Biochemist: The target is a thioredoxin family protein from Flavobacterium: MKSFEQIIHSDKPVLIDFYLPVCAPCEKLATVLDSVKQSLGNRIKVVKVDVERNKALAHAYKVRLVPTVMLFQKGKKLWQQSGMVSSGELLGTILQKSN

The starting nanobody, numbered sequentially along its chain, is: QVQLQESGGGLVMTGGSLRLSCAVSGRTSSVLSMAWFRQAPGKEREFVSGMFWDNGRTYSADSVKDRFTISRDKTKNTVYLQMNSLKPEDTAVYYCAAYAPPPGSSSGSSMYSIYWGQGTQVTVSS

In silico complex, binder last:
Amino acid sequence: MKSFEQIIHSDKPVLIDFYLPVCAPCEKLATVLDSVKQSLGNRIKVVKVDVERNKALAHAYKVRLVPTVMLFQKGKKLWQQSGMVSSGELLGTILQKSN
Amino acid sequence: QVQLQESGGGLVMTGGSLRLSCAVSGRTSSVLSMAWFRQAPGKEREFVSGMFWDNGRTYSADSVKDRFTISRDKTKNTVYLQMNSLKPEDTAVYYCAAYAPPPGSSSGSSMYSIYWGQGTQVTVSS
């Protein structure tokens, strides 16, 4: 399994979804991420991170609220948001911020 | 703030049962989900079972879904975990968790802070 560092150093944009189970906005965001992944196909990666199974990582990136989504490319964090984002907003953000 | 107090842990033989309780106090009207997590020595805390507070829908981890049942008493602001057919690998500190909006946020429930109890030890001997 690739390390988190390897994952975010991708030439493709990578969305990291920090979540927990039994979290209604987390479930809604997962649906948004599925829609964006379907629209962009192999041009992006989507990786889900359970914040309690990955507590050191969540702490290192100061994730205190769920859901939190972060956009990475070539090892750099390009954008993040806690809470909901629409598929249109997310798609626009990916196209604006990534190469 | 949301305060949580677990009880009901203890020592039990393989195949036995325990019922955990979690009493919720403080800002109880802001609680949107309740969950049980557990942490064995040297491991990360893992989700066990949880409930959406308003409609009562539940979800349990595959490893426990046929043996553990989450339930609630809304009048007592208490959530329970019925643990049956216990195995040594269930040995852990069990934590109650409440998901609620951050303090001072408006009512848009689009993000959650997590509040934790202090934990109760469950030890399953062979």
């Amino acid at each position: 399994m690739k390390s988190f560092e390897q994952i975010i150093h991708s030439d493709k944009p990578v969305l990291i979804d920090f979540y927990l189970p039994v979290c209604a906005p987390c479930e809604k965001l997962a649906t948004v991420l599925d829609s964006v992944k379907q629209s962009l196909g192999n041009r992006i990666k989507v990786v889900k991170v359970d914040v309690e199974r990955n507590k050191a990582l969540a702490h290192a990136y100061k994730v205190r609220l769920v859901p939190t989504v972060m956009l990475f490319q070539k090892g750099k964090k390009l954008w993040q948001q806690s809470g909901m984002v629409s598929s249109g907003e997310l798609l626009g953000t990916i196209l604006q911020k990534s190469n | 703030q949301v305060q949580l107090q677990e009880s009901g842990g203890g020592l039990v033989m393989t195949g036995g049962s325990l019922r955990l309780s979690c009493a919720v106090s403080g800002r109880t009207s802001s609680v949107l989900s309740m969950a049980w997590f557990r942490q064995a020595p040297g491991k990360e805390r893992e989700f066990v079972s949880g409930m959406f507070w308003d409609n009562g829908r539940t979800y349990s981890a595959d490893s426990v879904k046929d043996r553990f049942t989450i339930s609630r008493d809304k009048t007592k602001n208490t959530v329970y975990l019925q643990m049956n057919s216990l195995k040594p690998e269930d040995t852990a500190v069990y934590y109650c968790a409440a998901y609620a909006p951050p303090p001072g946020s408006s009512s848009g429930s689009s993000m959650y802070s997590i509040y934790w109890g202090q934990g109760t030890q469950v030890t399953v001997s062979s």

Structural biologist: All structures and binding effects here are predictions from computer models, not measurements.

Biochemist: The first variant is F52V/S110F, in CDR2 and CDR3. How does it fare?

Structural biologist: It is predicted to bind much worse. In the starting design, F52 lies against target V22, C23, A24 and E27, while S110 touches target M84. Valine offers less surface and phenylalanine needs more room, but the variant has no reliable pose, so either could be responsible.

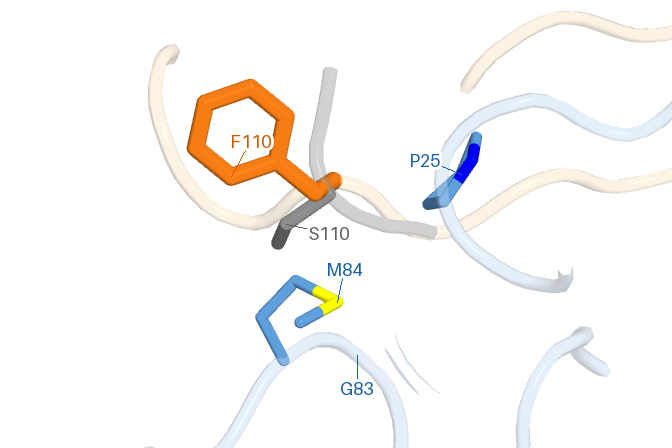
S110F beside target P25, G83 and M84, with the old side chain gray, the new one orange and the target's residues blue. These views use one predicted model apiece and draw its polar contacts as dashes; the text counts only contacts that most of the models share.

Biochemist: What about Y112M, in CDR3?

Structural biologist: That is expected to help, and it becomes the reference. Methionine gives up the tyrosine's contact with target C23, but still rests on P25 and keeps the backbone-to-backbone hydrogen bond with V66. The ring seems dispensable, though the contacts don't explain the gain.

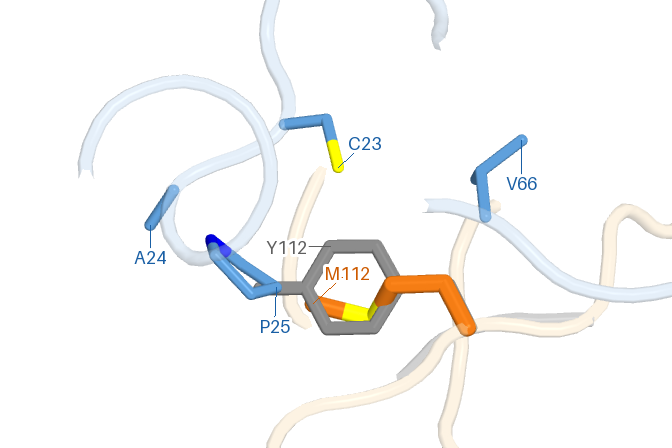
Y112M with target C23, A24, P25 and V66.

Biochemist: And G50L/Y59E, both in CDR2?

Structural biologist: Predicted binding is sharply reduced. G50 only grazes target V22, and Y59 covers target P21 and V22. Leucine may crowd this nonpolar patch, or glutamate may bring an unwelcome charge, but no dependable model of the complex emerges.

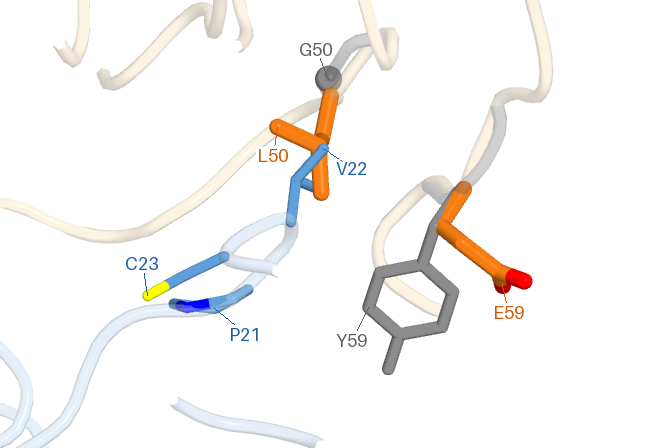
G50L/Y59E near target P21, V22 and C23, with the variant overlaid on the earlier design's pose.

Biochemist: What does Y99F/S110T do in CDR3?

Structural biologist: It is expected to hurt badly. In the reference, Y99 sits against target L20, V22 and C23 and hydrogen-bonds to the backbone of P21. S110 meets target G83 and M84, hydrogen-bonding to the M84 backbone. Phenylalanine drops a hydroxyl and threonine adds a methyl; the pose becomes uncertain, and this variant can't separate the effects.

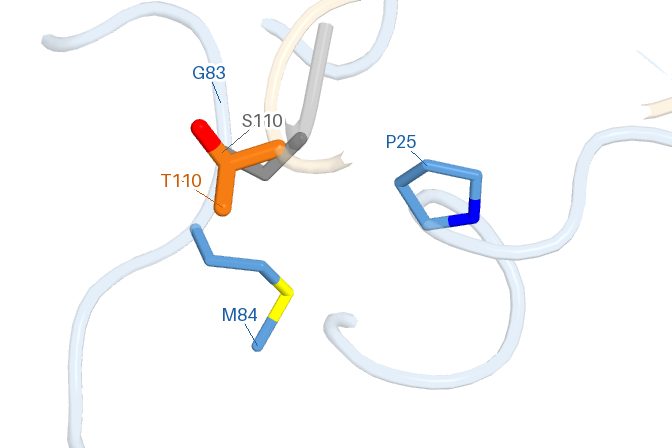
S110T with target P25, G83 and M84.

Biochemist: How about P102Y, in the same loop?

Structural biologist: This is expected to be a much weaker binder. Tyrosine touches target L65 just as proline does, so the contacts offer no explanation. Proline's rigidity may help shape CDR3.

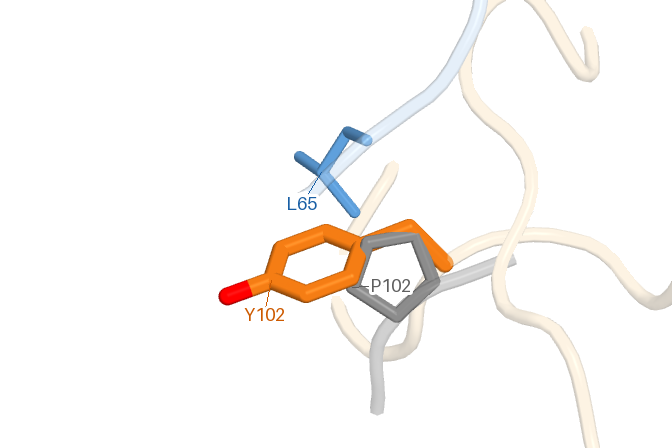
P102Y beside target L65.

Biochemist: And Y99F alone?

Structural biologist: It is predicted to bind far worse, with no settled pose. Only the hydroxyl is removed, which suggests that the hydrogen bond to the backbone of target P21 is an important anchor. This edit could by itself account for the Y99F/S110T result.

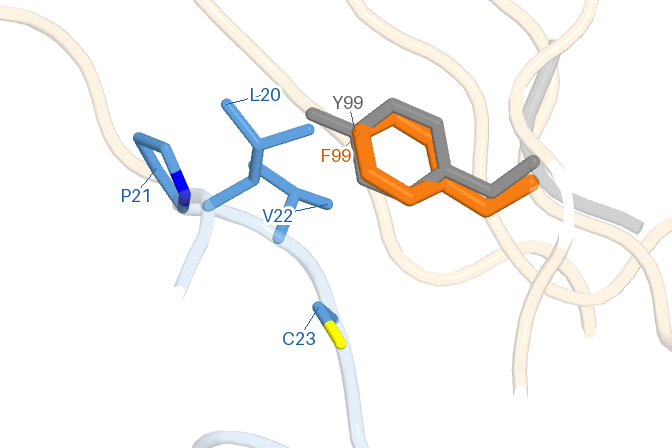
Y99F with target L20, P21, V22 and C23.

Biochemist: What happens with P102A?

Structural biologist: Predicted binding is greatly reduced. Alanine still reaches target L65, but farther along the loop, binder S110 stops packing against target M84. Since a small and a large replacement both fare poorly, I infer that proline matters for loop conformation.

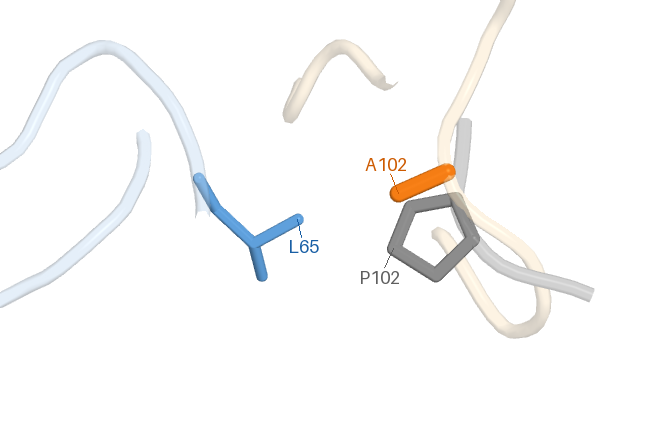
P102A beside target L65.

Biochemist: Next is S33R/F52V, in CDR1 and CDR2.

Structural biologist: The pair is expected to hurt considerably. Binder S33 nestles against target V22 and hydrogen-bonds to its backbone, a close fit that arginine may be too long for. Valine also removes the neighboring ring at 52. Without a trustworthy pose, neither can be singled out.

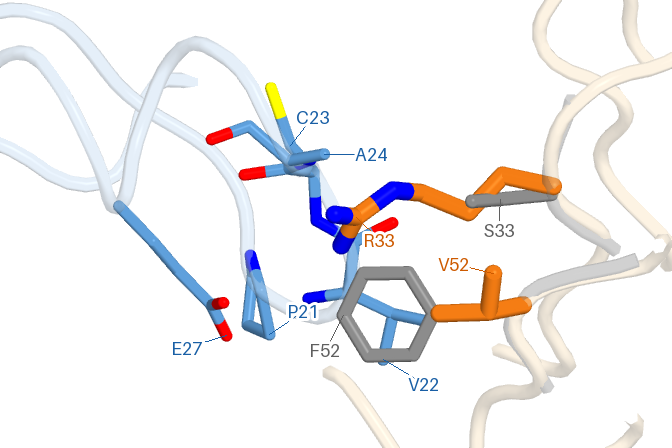
S33R/F52V near target P21, V22, C23, A24 and E27, with the variant overlaid on the earlier design's pose.

Biochemist: And F52V/R57K/Y99Q?

Structural biologist: It is predicted to be a far weaker binder, and its placement is unresolved. Lysine keeps the charge that R57, in CDR2, uses for a salt bridge with target E27, though with different geometry. The other edits strip aromatic rings from around target V22 and C23. Any of them could contribute.

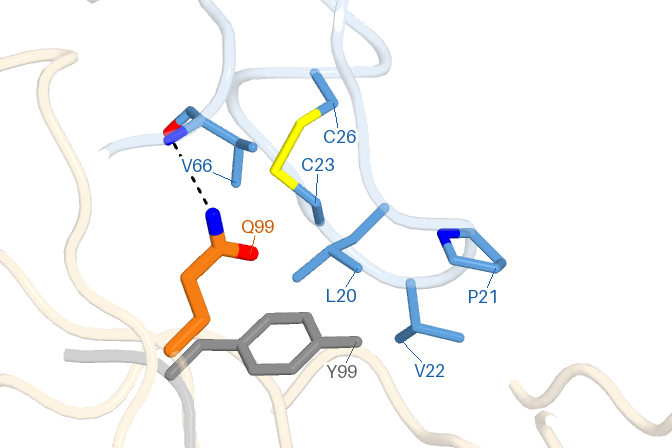
Y99Q with target L20, P21, V22, C23, C26 and V66.

Biochemist: What does S110L do?

Structural biologist: It is expected to hurt a great deal. Leucine contacts target P25 and M84, but the packing against G83 and the hydrogen bond to the M84 backbone disappear. Binder E44, in the framework, also loses touch with target R53. Extra nonpolar surface seems a poor trade for a small polar side chain here.

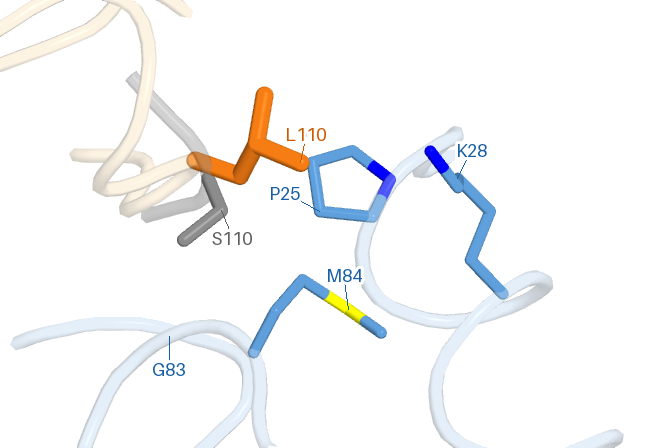
S110L with target P25, K28, G83 and M84.

Biochemist: How does F52Y/S110T compare?

Structural biologist: Predicted binding is improved, making this the new reference. Y52 keeps a ring against target V22, A24 and E27, lets go of C23, and adds a hydrogen bond to E27. T110 retains the bond to the M84 backbone and touches target P25 in place of G83. Meanwhile, binder R57 loses its salt bridge to E27, and Y59 its contact with target P21. A hydroxyl plausibly suits each site, but the credit can't be divided.

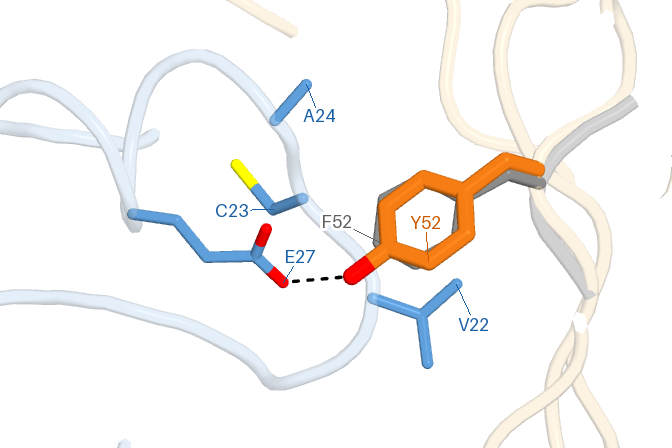
F52Y with target V22, C23, A24 and E27.

Biochemist: What about Y52F/T110S/M111T?

Structural biologist: That variant is predicted to bind much worse. The hydrogen bonds from 52 to target E27 and from 110 to target M84 vanish, as does binder E44's contact with R53, although R57 and Y59 recover their partners. T111 touches target L65 and S82, as methionine does. The other edits merely restore the previous reference, so the shorter side chain at 111 may add to the loss.

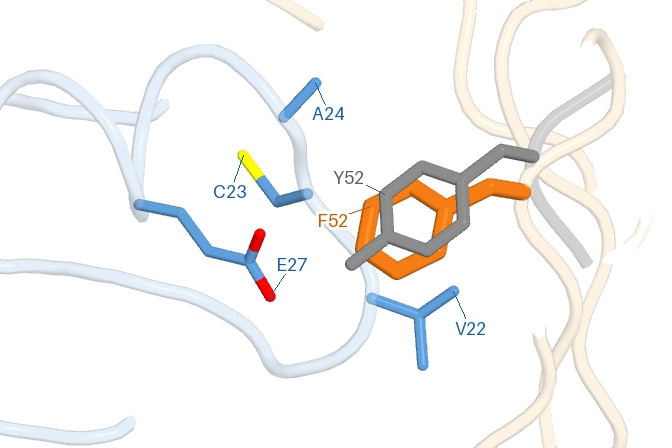
Y52F with target V22, C23, A24 and E27.

Biochemist: And Y52I/I114V?

Structural biologist: Predicted binding is heavily reduced, and no convincing pose is found. Isoleucine has neither the ring nor the hydroxyl that Y52 presents to target E27. Valine shortens I114, the CDR3 residue lying against target L20. Either loss could matter.

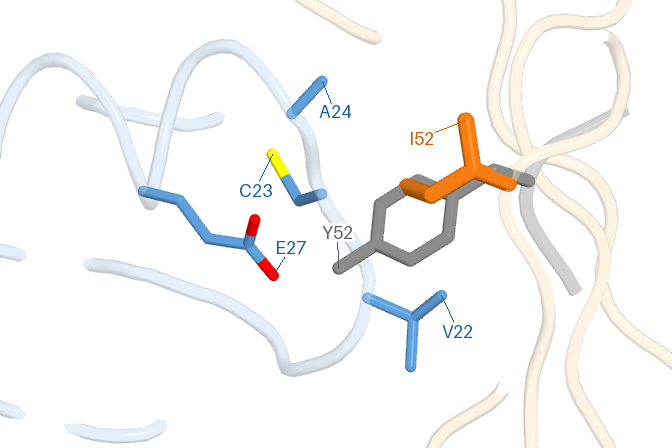
Y52I with target V22, C23, A24 and E27.

Biochemist: What comes of S33W/Y59I?

Structural biologist: It is expected to be a much weaker binder. Both positions border target V22. Tryptophan replaces a small hydrogen-bonding residue with a bulky one, and isoleucine removes a flat ring. Crowding or lost packing is plausible, but the model is too uncertain to say which.

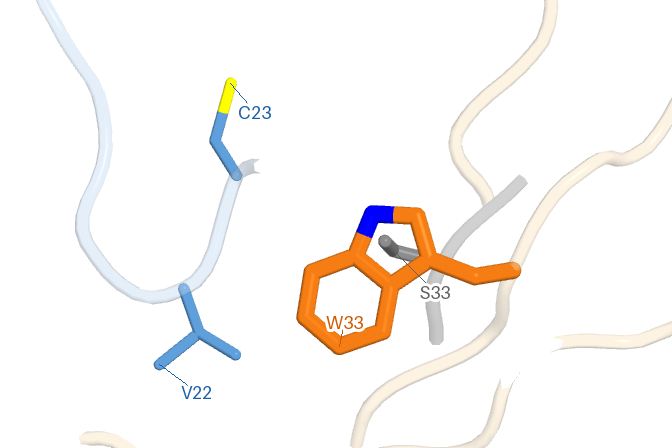
S33W beside target V22 and C23.

Biochemist: What if the tyrosine returns, with M112Y?

Structural biologist: Predicted binding is essentially unchanged, so the reference keeps methionine. Tyrosine trades packing on target V66 for C23, while binder T110 slips off target P25. Either residue at 112 contacts P25 and makes the backbone hydrogen bond with V66, which may be why both are tolerated.

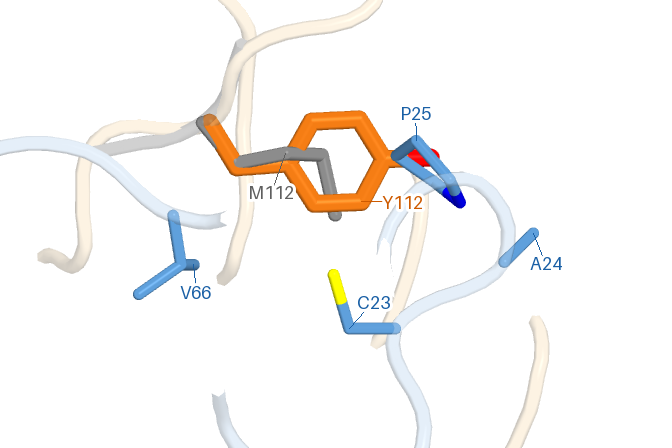
M112Y with target C23, A24, P25 and V66.

Biochemist: And G50L/Y99F/S113T?

Structural biologist: The combination is expected to hurt severely, and it yields no reliable pose. Y99F removes the hydroxyl that bonds to target P21, already costly alone. That leaves little to learn about leucine at 50, or about replacing S113, a CDR3 residue that just brushes target R64 and L65.

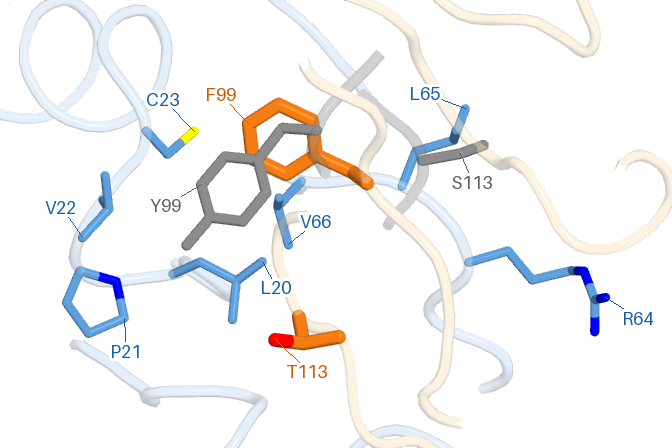
Y99F/S113T with target L20, P21, V22, C23, R64, L65 and V66.

Biochemist: How about A100L/M112Y/S113L, all in CDR3?

Structural biologist: It is predicted to bind better and takes over as the reference. L113 now packs against target L65, a natural nonpolar pairing. Y112 regains target C23, while position 100 has no persistent target contact before or after. Binder R57 and Y59 recover target E27 and P21, whereas P102 leaves L65 and T110 leaves P25. M112Y alone is neutral, so the leucines probably matter, though neither is isolated.

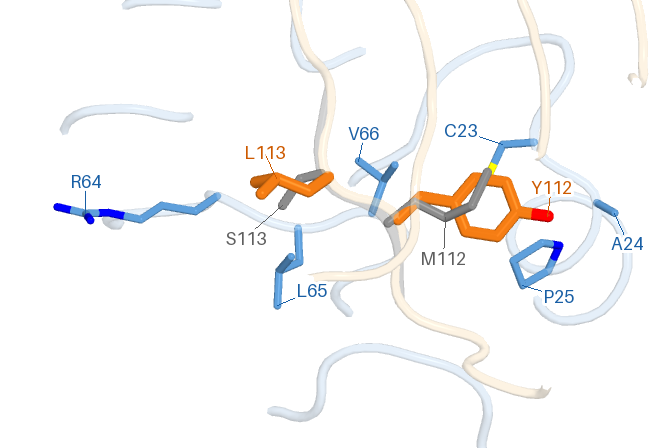
M112Y/S113L with target C23, A24, P25, R64, L65 and V66.

Biochemist: And S106P/T110S/M111R?

Structural biologist: It is predicted to bind about as well, and the reference stands. Position 106 has no lasting hold on the target either way. S110 keeps the hydrogen bond to target M84 and exchanges G83 for P25. R111 lies against target L65 and S82, its long chain perhaps standing in for methionine. Binder R45 gains packing against target E52, and P102 against L65, without a net benefit.

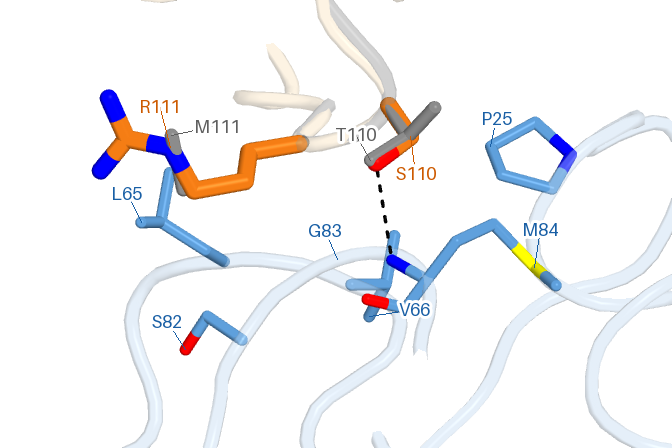
T110S/M111R with target P25, L65, V66, S82, G83 and M84.

Biochemist: Which design comes out best overall?

Structural biologist: The one carrying F52Y/A100L/S110T/S113L, with position 112 back at its original tyrosine. It is predicted to bind far better than the start, with a confidently modelled interface: QVQLQESGGGLVMTGGSLRLSCAVSGRTSSVLSMAWFRQAPGKEREFVSGMYWDNGRTYSADSVKDRFTISRDKTKNTVYLQMNSLKPEDTAVYYCAAYLPPPGSSSGSTMYLIYWGQGTQVTVSS

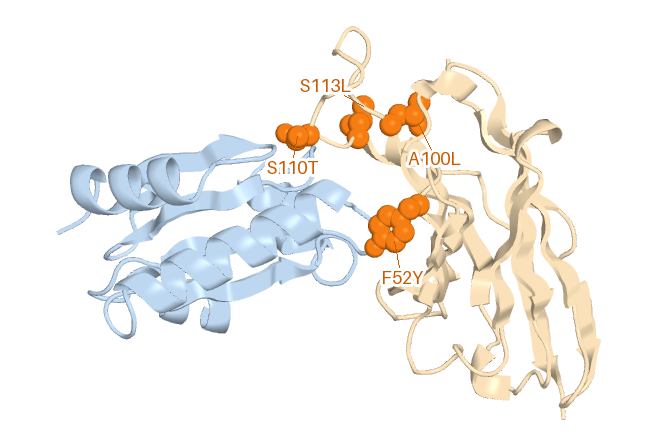
The final complex, with the target pale blue, the binder pale orange and the side chains that differ from the start as orange spheres.

Biochemist: So what does this target want from a binder?

Structural biologist: The predictions favor aromatic cover for the target's L20–C23 loop, from binder F47, Y52, Y59 and Y99, together with hydrogen bonds to its backbone from S33 and Y99. The Y99 hydroxyl has the clearest support. Beside this loop, target E27 accepts a hydrogen bond from Y52 and a salt bridge from R57.

In CDR3, they favor proline at 102, serine or threonine at 110 facing target M84, and a long side chain at 111. Tyrosine or methionine suits 112, whose backbone pairs with target V66. Nonpolar L113 and I114 meet target L65 and L20.

The framework contributes too: binder R45 and E46 form salt bridges with target E52 and R53, and F37 and W116 lie against E52. These positions are never varied, so their importance is untested.

The predictions argue against removing the Y99 hydroxyl, replacing P102 or putting leucine at 110. Bulky residues at 33 or 50, and loss of the ring at 52 or 59, also look risky, though that evidence comes only from combined edits.